Client: A phenylalanine on one helix of my target, a holin from Bacillota, sits amid the hydrophobic side chains of an 87-residue minibinder. How is the interface arranged around it?

The target is: MIFNTIVASLATGITYLIGGWDATLKILAMFIVVDYITGLMKAIYKKEVSSDIGWKGLLKKASIFIVVIVAYQLDAAIANEAPLFRTMSCYFYIANEGISITENIAILGVPLPGFILKVLKNVKEQNDNPEVVNK

The starting binder is: SNEIKDEFMALFIRLLGIIQADSEDFDDDFDDFLDAFDDFAKKNNGPKADQLRDLLVLAKNVVRVSRSDNPQDLYDMIDKWAKKAAQ

Computed backbone of the complex, before any changes:
Amino acid sequence: MIFNTIVASLATGITYLIGGWDATLKILAMFIVVDYITGLMKAIYKKEVSSDIGWKGLLKKASIFIVVIVAYQLDAAIANEAPLFRTMSCYFYIANEGISITENIAILGVPLPGFILKVLKNVKEQNDNPEVVNK
Amino acid sequence: SNEIKDEFMALFIRLLGIIQADSEDFDDDFDDFLDAFDDFAKKNNGPKADQLRDLLVLAKNVVRVSRSDNPQDLYDMIDKWAKKAAQ
């Protein structure tokens, strides 16, 4: 109860400060989460995991939201009708996080998207077919 | 108007560049940016200038600690937040 109330209050406050929960911000948040997760997987793969690396990663992601909040507040301060600085900061960080995700995936040695798993599944289904074998 | 928007744009692009660069000059570059922000805010009598400045200082500190090689900086920041929350 208290934890859910605190989370809801923080989410509402952040949503107000950051200018709403629109599609652009949802994409940014998704990229942030994926970049953090792939970054941790990279650290585990390289055997460089520490609690300090985890916290530093969270702080870097927190700084992105602080910058977007600043951008939205700047839009409000100059009475922009369109969220110019907010949109610019969102796209800037979407691009940066996307590059970081790609780098993390390359280091992990995961060269292909999920359609390769589909191909491997099709190979398994092919093997379920009995072959005409004179052995 | 357009000149004011252009100056805000230049300041914001400068901010993004400072944060992205991951330079050893980060503290000096950010403080120079804050001085430029203060001068612009005074000249243009911007609303919420103090609140915006507080958010900018928060961003500086979060980025600085995230890059620190000294793990005590992280612990000191967490301890400071914990003491503030206890008040």

Consultant: That is target F85, part of a long, mostly nonpolar helical surface. Binder helix 1 covers it along with target I78, M88 and F92, while helix 3 follows the target from L59 to Q73. All structures and binding changes here are computational predictions, not experimental observations. Each design is compared with the reference, meaning the best so far.

Client: What does L16Y do in binder helix 1?

Consultant: Predicted affinity decreases sharply. Leucine rests against target F92 and Y93. Tyrosine keeps both and hydrogen-bonds to target N96, but the binder shifts. Although binder K5 and F12 gain contacts, F8 loses target I78, and M9 loses target L84 and F85. The larger ring probably fits only by displacing the helix.

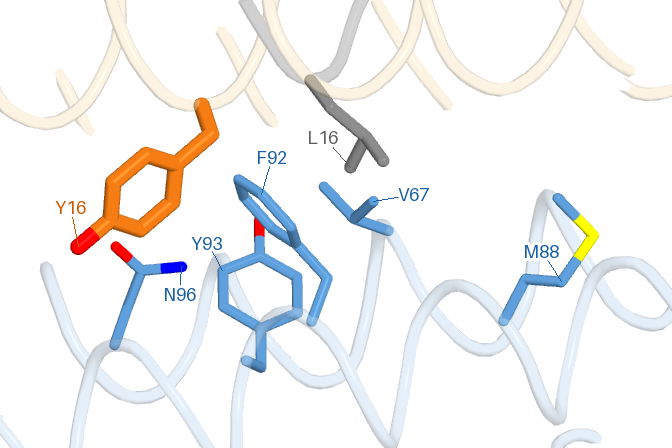
Binder L16Y, with the old side chain in gray, the new in orange, and target V67, M88, F92, Y93 and N96 in blue. Throughout, dashed lines are the polar contacts of just the one model drawn; the text counts only contacts that most of the models share.

Client: And K48Y, in the binder loop before helix 3?

Consultant: It brings a large predicted loss. Lysine donates a hydrogen bond to target Q73, whereas the tyrosine design cannot be placed reliably on the target. A rigid ring may be unable to reproduce that flexible polar reach.

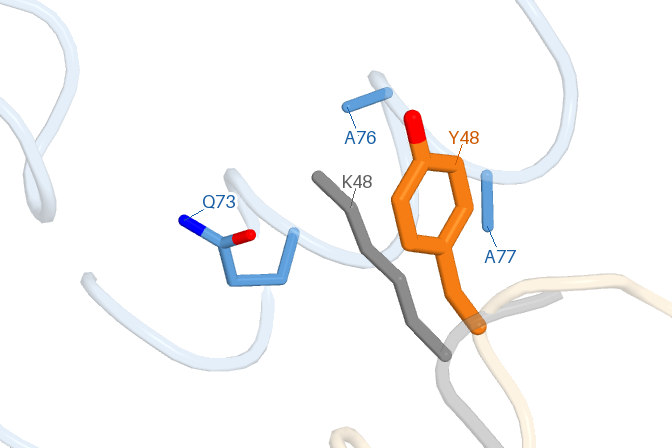
Binder K48Y beside target Q73, A76 and A77.

Client: What about S68D, in the loop after binder helix 3?

Consultant: The modelled interface deteriorates badly. Serine hydrogen-bonds to target K56 through its backbone. Aspartate might seem a natural partner for that lysine, yet no dependable arrangement emerges. Perhaps it disturbs the loop shape that presents the backbone.

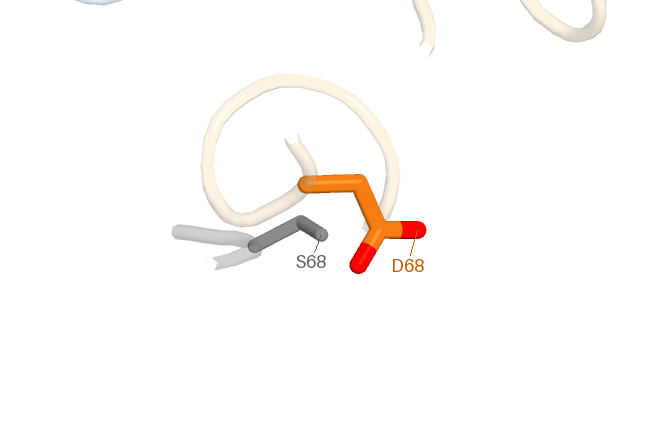
Binder S68D, with no target residue near enough to draw.

Client: How does K48G fare in the binder?

Consultant: It is far inferior by the score. Glycine removes the side chain that reaches target Q73, and the binder's placement becomes uncertain. Both the missing bond and a looser loop could contribute.

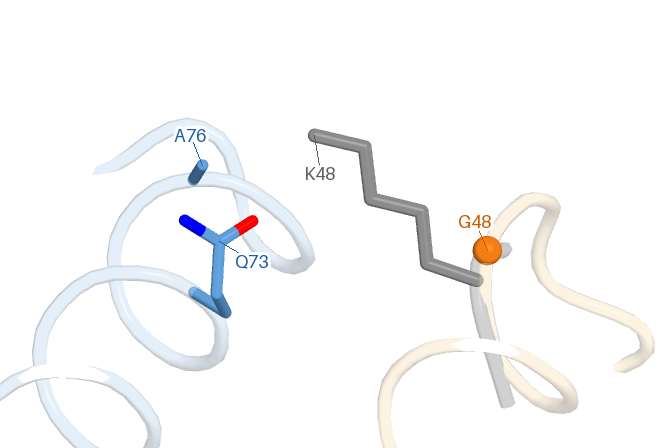
Binder K48G with target Q73 and A76.

Client: Suppose the binder takes S68W?

Consultant: Predicted affinity decreases greatly. There is no trustworthy complex in which to check the backbone bond to target K56. Since aspartate and tryptophan are so different, I infer that this loop prefers a small, neutral residue.

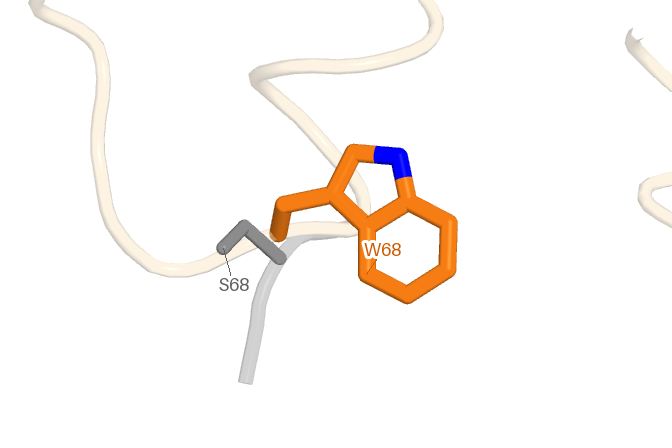
Binder S68W, without any target residue close enough to show.

Client: What happens with L74M in binder helix 4?

Consultant: The design is about level by the score, so the start remains the reference. Leucine touches target W55, and methionine also reaches L59. Elsewhere, binder L52 meets the target's own L74, and binder D69 forms a salt bridge with target K56. These extra contacts bring no clear advantage.

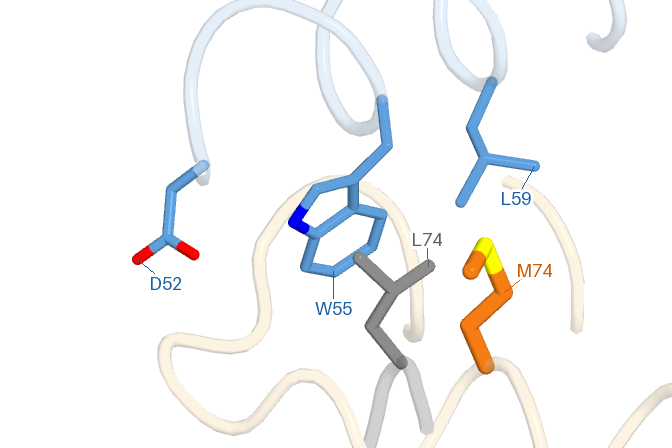
Binder L74M near target D52, W55 and L59.

Client: And S66F, in binder helix 3?

Consultant: The predicted loss is large. Serine lies against target L59 and K60, and with phenylalanine the binder finds no convincing position. The helices probably approach too closely here to admit a ring.

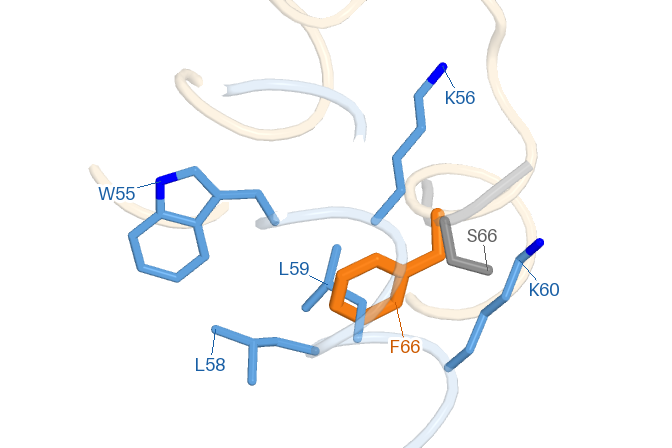
Binder S66F laid onto the earlier design's pose, with target W55, K56, L58, L59 and K60.

Client: What does F8L do in binder helix 1?

Consultant: Predicted affinity increases, and this design becomes the reference. Leucine keeps the ring's contacts with target L74, I78 and F85, while binder L52 gains target L74. A smaller hydrophobic side chain may fill this patch while letting its neighbours settle closer.

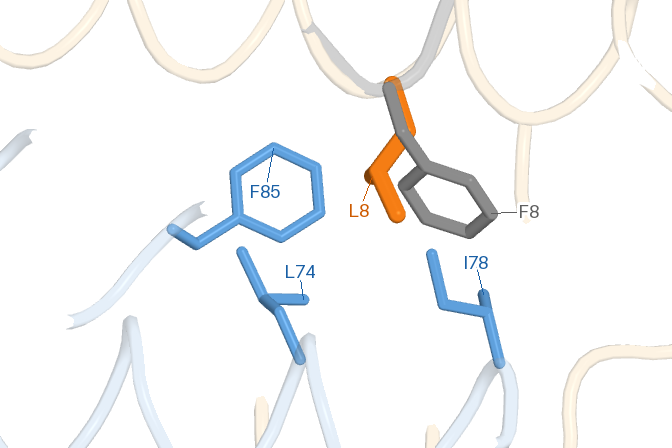
Binder F8L, the old binder laid onto the new pose, with target L74, I78 and F85.

Client: On that background, what about L52I in binder helix 3?

Consultant: The modelled interface improves, so L52I joins F8L in the reference. Both isomers contact target Q73 and L74, but the starting design's bond from binder K48 to target Q73 reappears. Branching nearer the backbone may suit the local packing and help align that bond.

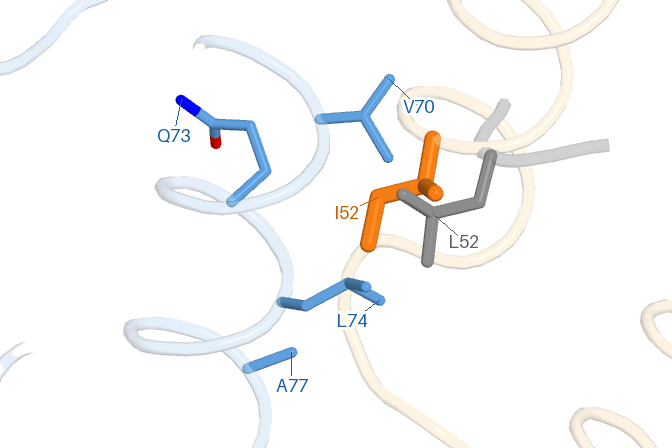
Binder L52I among target V70, Q73, L74 and A77.

Client: How does S66V compare, further along that helix?

Consultant: It is far inferior by the score. Valine touches target L59 and K60 just as serine does, but binder V62 loses target I66. Together with phenylalanine, this suggests little tolerance for added bulk, though the missing hydroxyl could also matter.

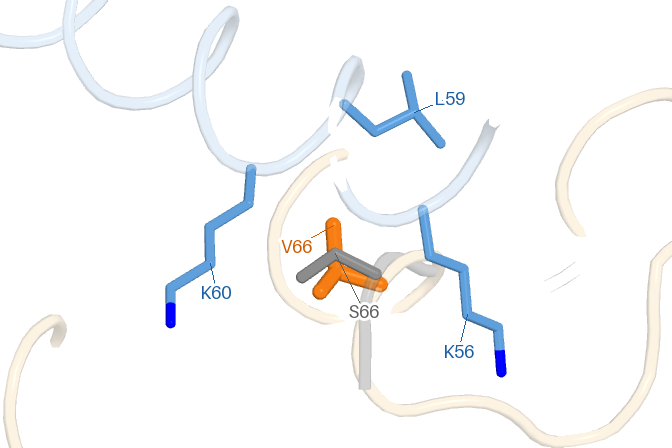
Binder S66V beside target K56, L59 and K60.

Client: What comes of L8V in binder helix 1?

Consultant: Predicted affinity is essentially unchanged, and leucine stays. Valine holds target L74 and F85 but falls short of I78, while binder K48 picks up target A77. This much shortening appears tolerable.

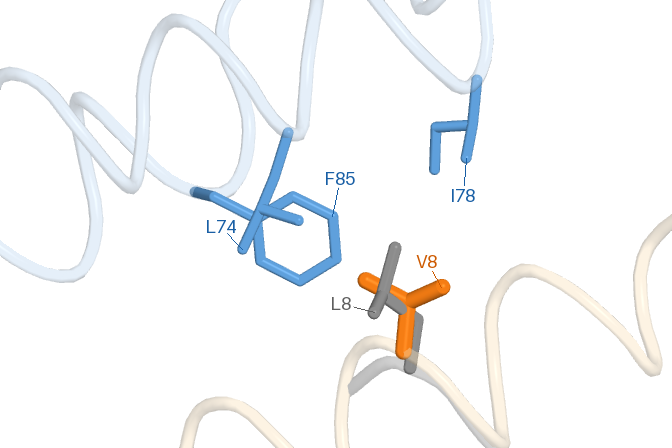
Binder L8V with target L74, I78 and F85.

Client: And N61D in binder helix 3?

Consultant: That gives a predicted gain and is carried forward with F8L and L52I. Neither asparagine nor aspartate touches the target consistently, so the contacts do not explain it. An electrostatic effect of the new negative charge is only a possibility.

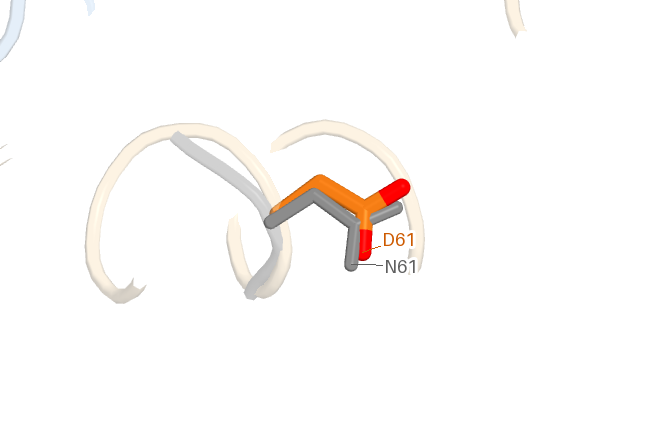
Binder N61D, with no target residue within drawing distance.

Client: What about Q51F, early in the same helix?

Consultant: The modelled interface is about as good as before, so the reference keeps glutamine. That residue has no stable partner on the target, whereas phenylalanine reaches target L17 and Q73. Covering this seemingly peripheral spot adds little.

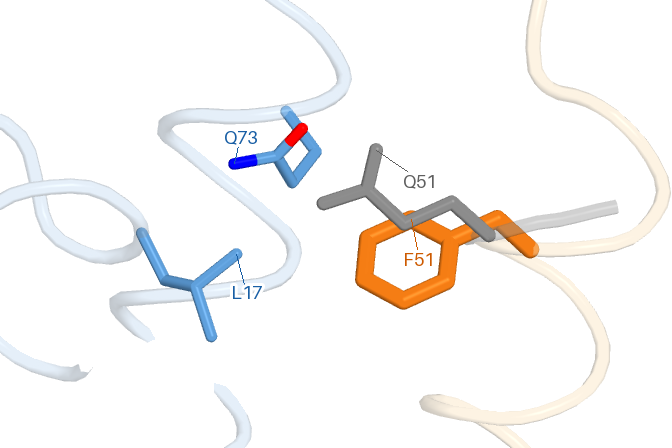
Binder Q51F near target L17 and Q73.

Client: How does G46L do, in the binder loop before helix 3?

Consultant: There is no clear predicted gain or loss. Glycine makes no lasting target contact, and leucine leans on target A77. Touching a small alanine may bury too little surface to matter, and the mutation is left out.

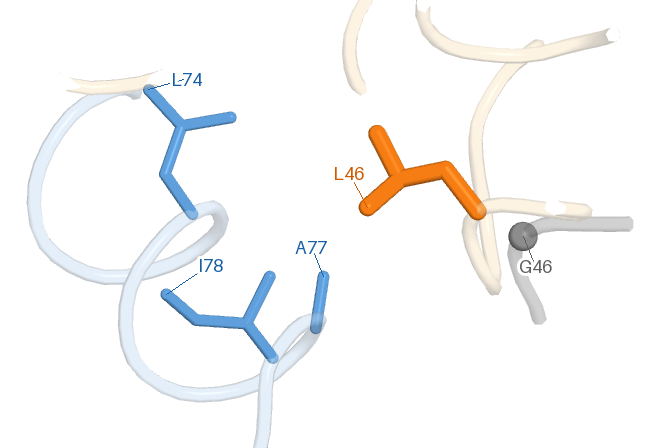
Binder G46L alongside target L74, A77 and I78.

Client: And K48V in that loop?

Consultant: Predicted affinity decreases steeply. Valine's side chain cannot hydrogen-bond to target Q73, and the complex has no reliable geometry. Tyrosine, glycine and valine all fare poorly, which points to a need for lysine's length and charged tip.

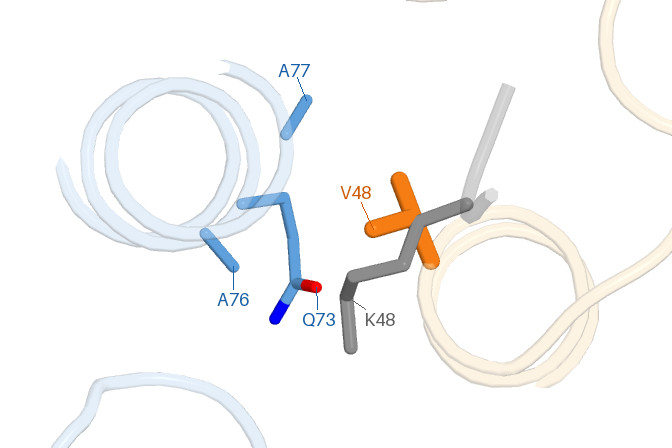
Binder K48V with target Q73, A76 and A77.

Client: What does M9L do in binder helix 1?

Consultant: It roughly ties with the reference by the score. Methionine spans target L84, F85 and M88, while leucine retains F85 and M88. The L84 contact seems dispensable when the rest stays covered. Methionine remains.

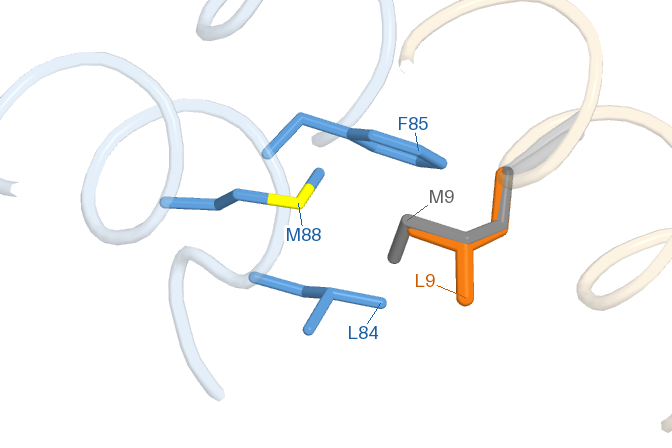
Binder M9L beside target L84, F85 and M88.

Client: And its neighbour, with L8A?

Consultant: The modelled interface deteriorates. Alanine keeps target F85 but gives up L74 and I78, and the binder moves. Binder I4 now meets target I78, and binder L15 meets target I66 and V67. However, binder K5 loses its hydrogen bond to target N80, while binder M9 and L16 lose target L84 and Y93, respectively. A methyl group is probably too small to hold the helix in place.

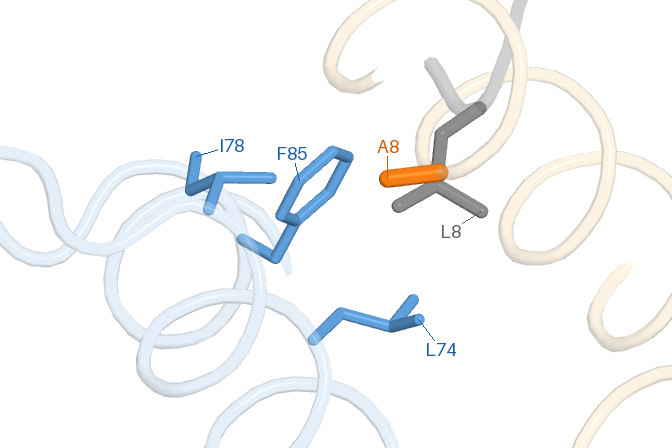
Binder L8A with target L74, I78 and F85.

Client: What happens with L56A in binder helix 3?

Consultant: Predicted affinity holds about steady, and the reference stands. Leucine sits against target V70, which alanine only grazes, while binder I13 gains target M88. Either that compensates or the V70 contact contributes little.

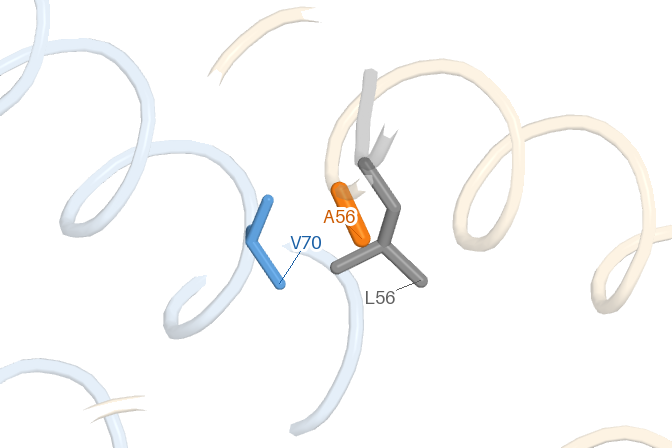
Binder L56A opposite target V70.

Client: How about V63N in the same helix?

Consultant: The design is comparable by the score and is not adopted. Valine just brushes target S63, whereas asparagine hydrogen-bonds to it. The bond may only repay the cost of removing water from the polar groups.

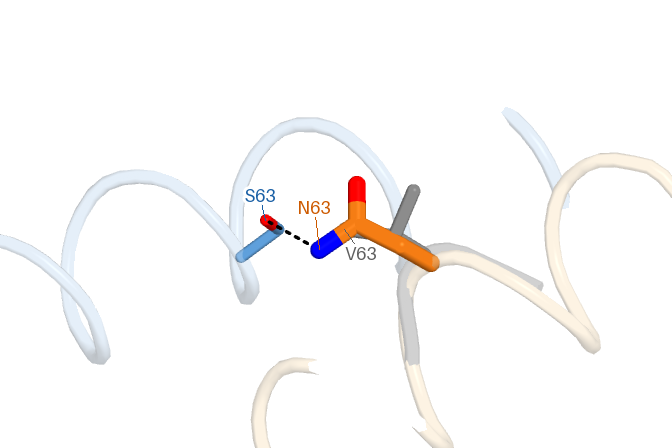
Binder V63N next to target S63.

Client: Which design is best overall?

Consultant: The one carrying F8L, L52I and N61D. It is far superior to the start by the score, and its interface is predicted with confidence.

Its sequence is: SNEIKDELMALFIRLLGIIQADSEDFDDDFDDFLDAFDDFAKKNNGPKADQIRDLLVLAKDVVRVSRSDNPQDLYDMIDKWAKKAAQ

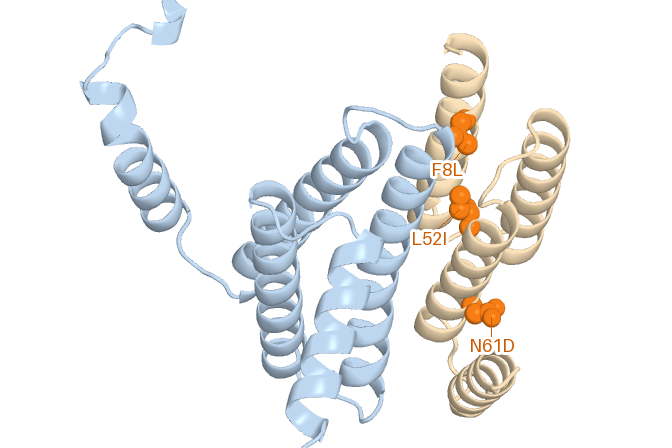
The whole final complex, with the target pale blue, the binder pale orange and the side chains that differ from the start as orange spheres.

Client: What does this target want from a binder?

Consultant: The predictions favor hydrophobic helix faces bordered by polar contacts. On binder helix 1, position 8 suits a medium aliphatic side chain against target L74, I78 and F85: leucine or valine, rather than phenylalanine or alanine. Position 9 accepts methionine or leucine, and position 16 prefers leucine to tyrosine. Binder F12 sits centrally against target V67, A71, L74, F85, M88 and S89, though no mutation tests it.

On helix 3, the predictions favor isoleucine at 52, small serine at 66 and, for unclear reasons, aspartate at 61. Binder L58, A59, V62 and V65, also untested, cover the stretch from target L59 to I66. In the loops, they favor lysine at 48 for target Q73 and serine at 68 for target K56.

They argue against replacing that lysine, enlarging positions 16, 66 or 68, or hollowing out position 8. Extra contacts from binder positions 46, 51, 63 and 74 leave predicted affinity about the same, so a close fit on the main hydrophobic surface appears to matter more than wider coverage.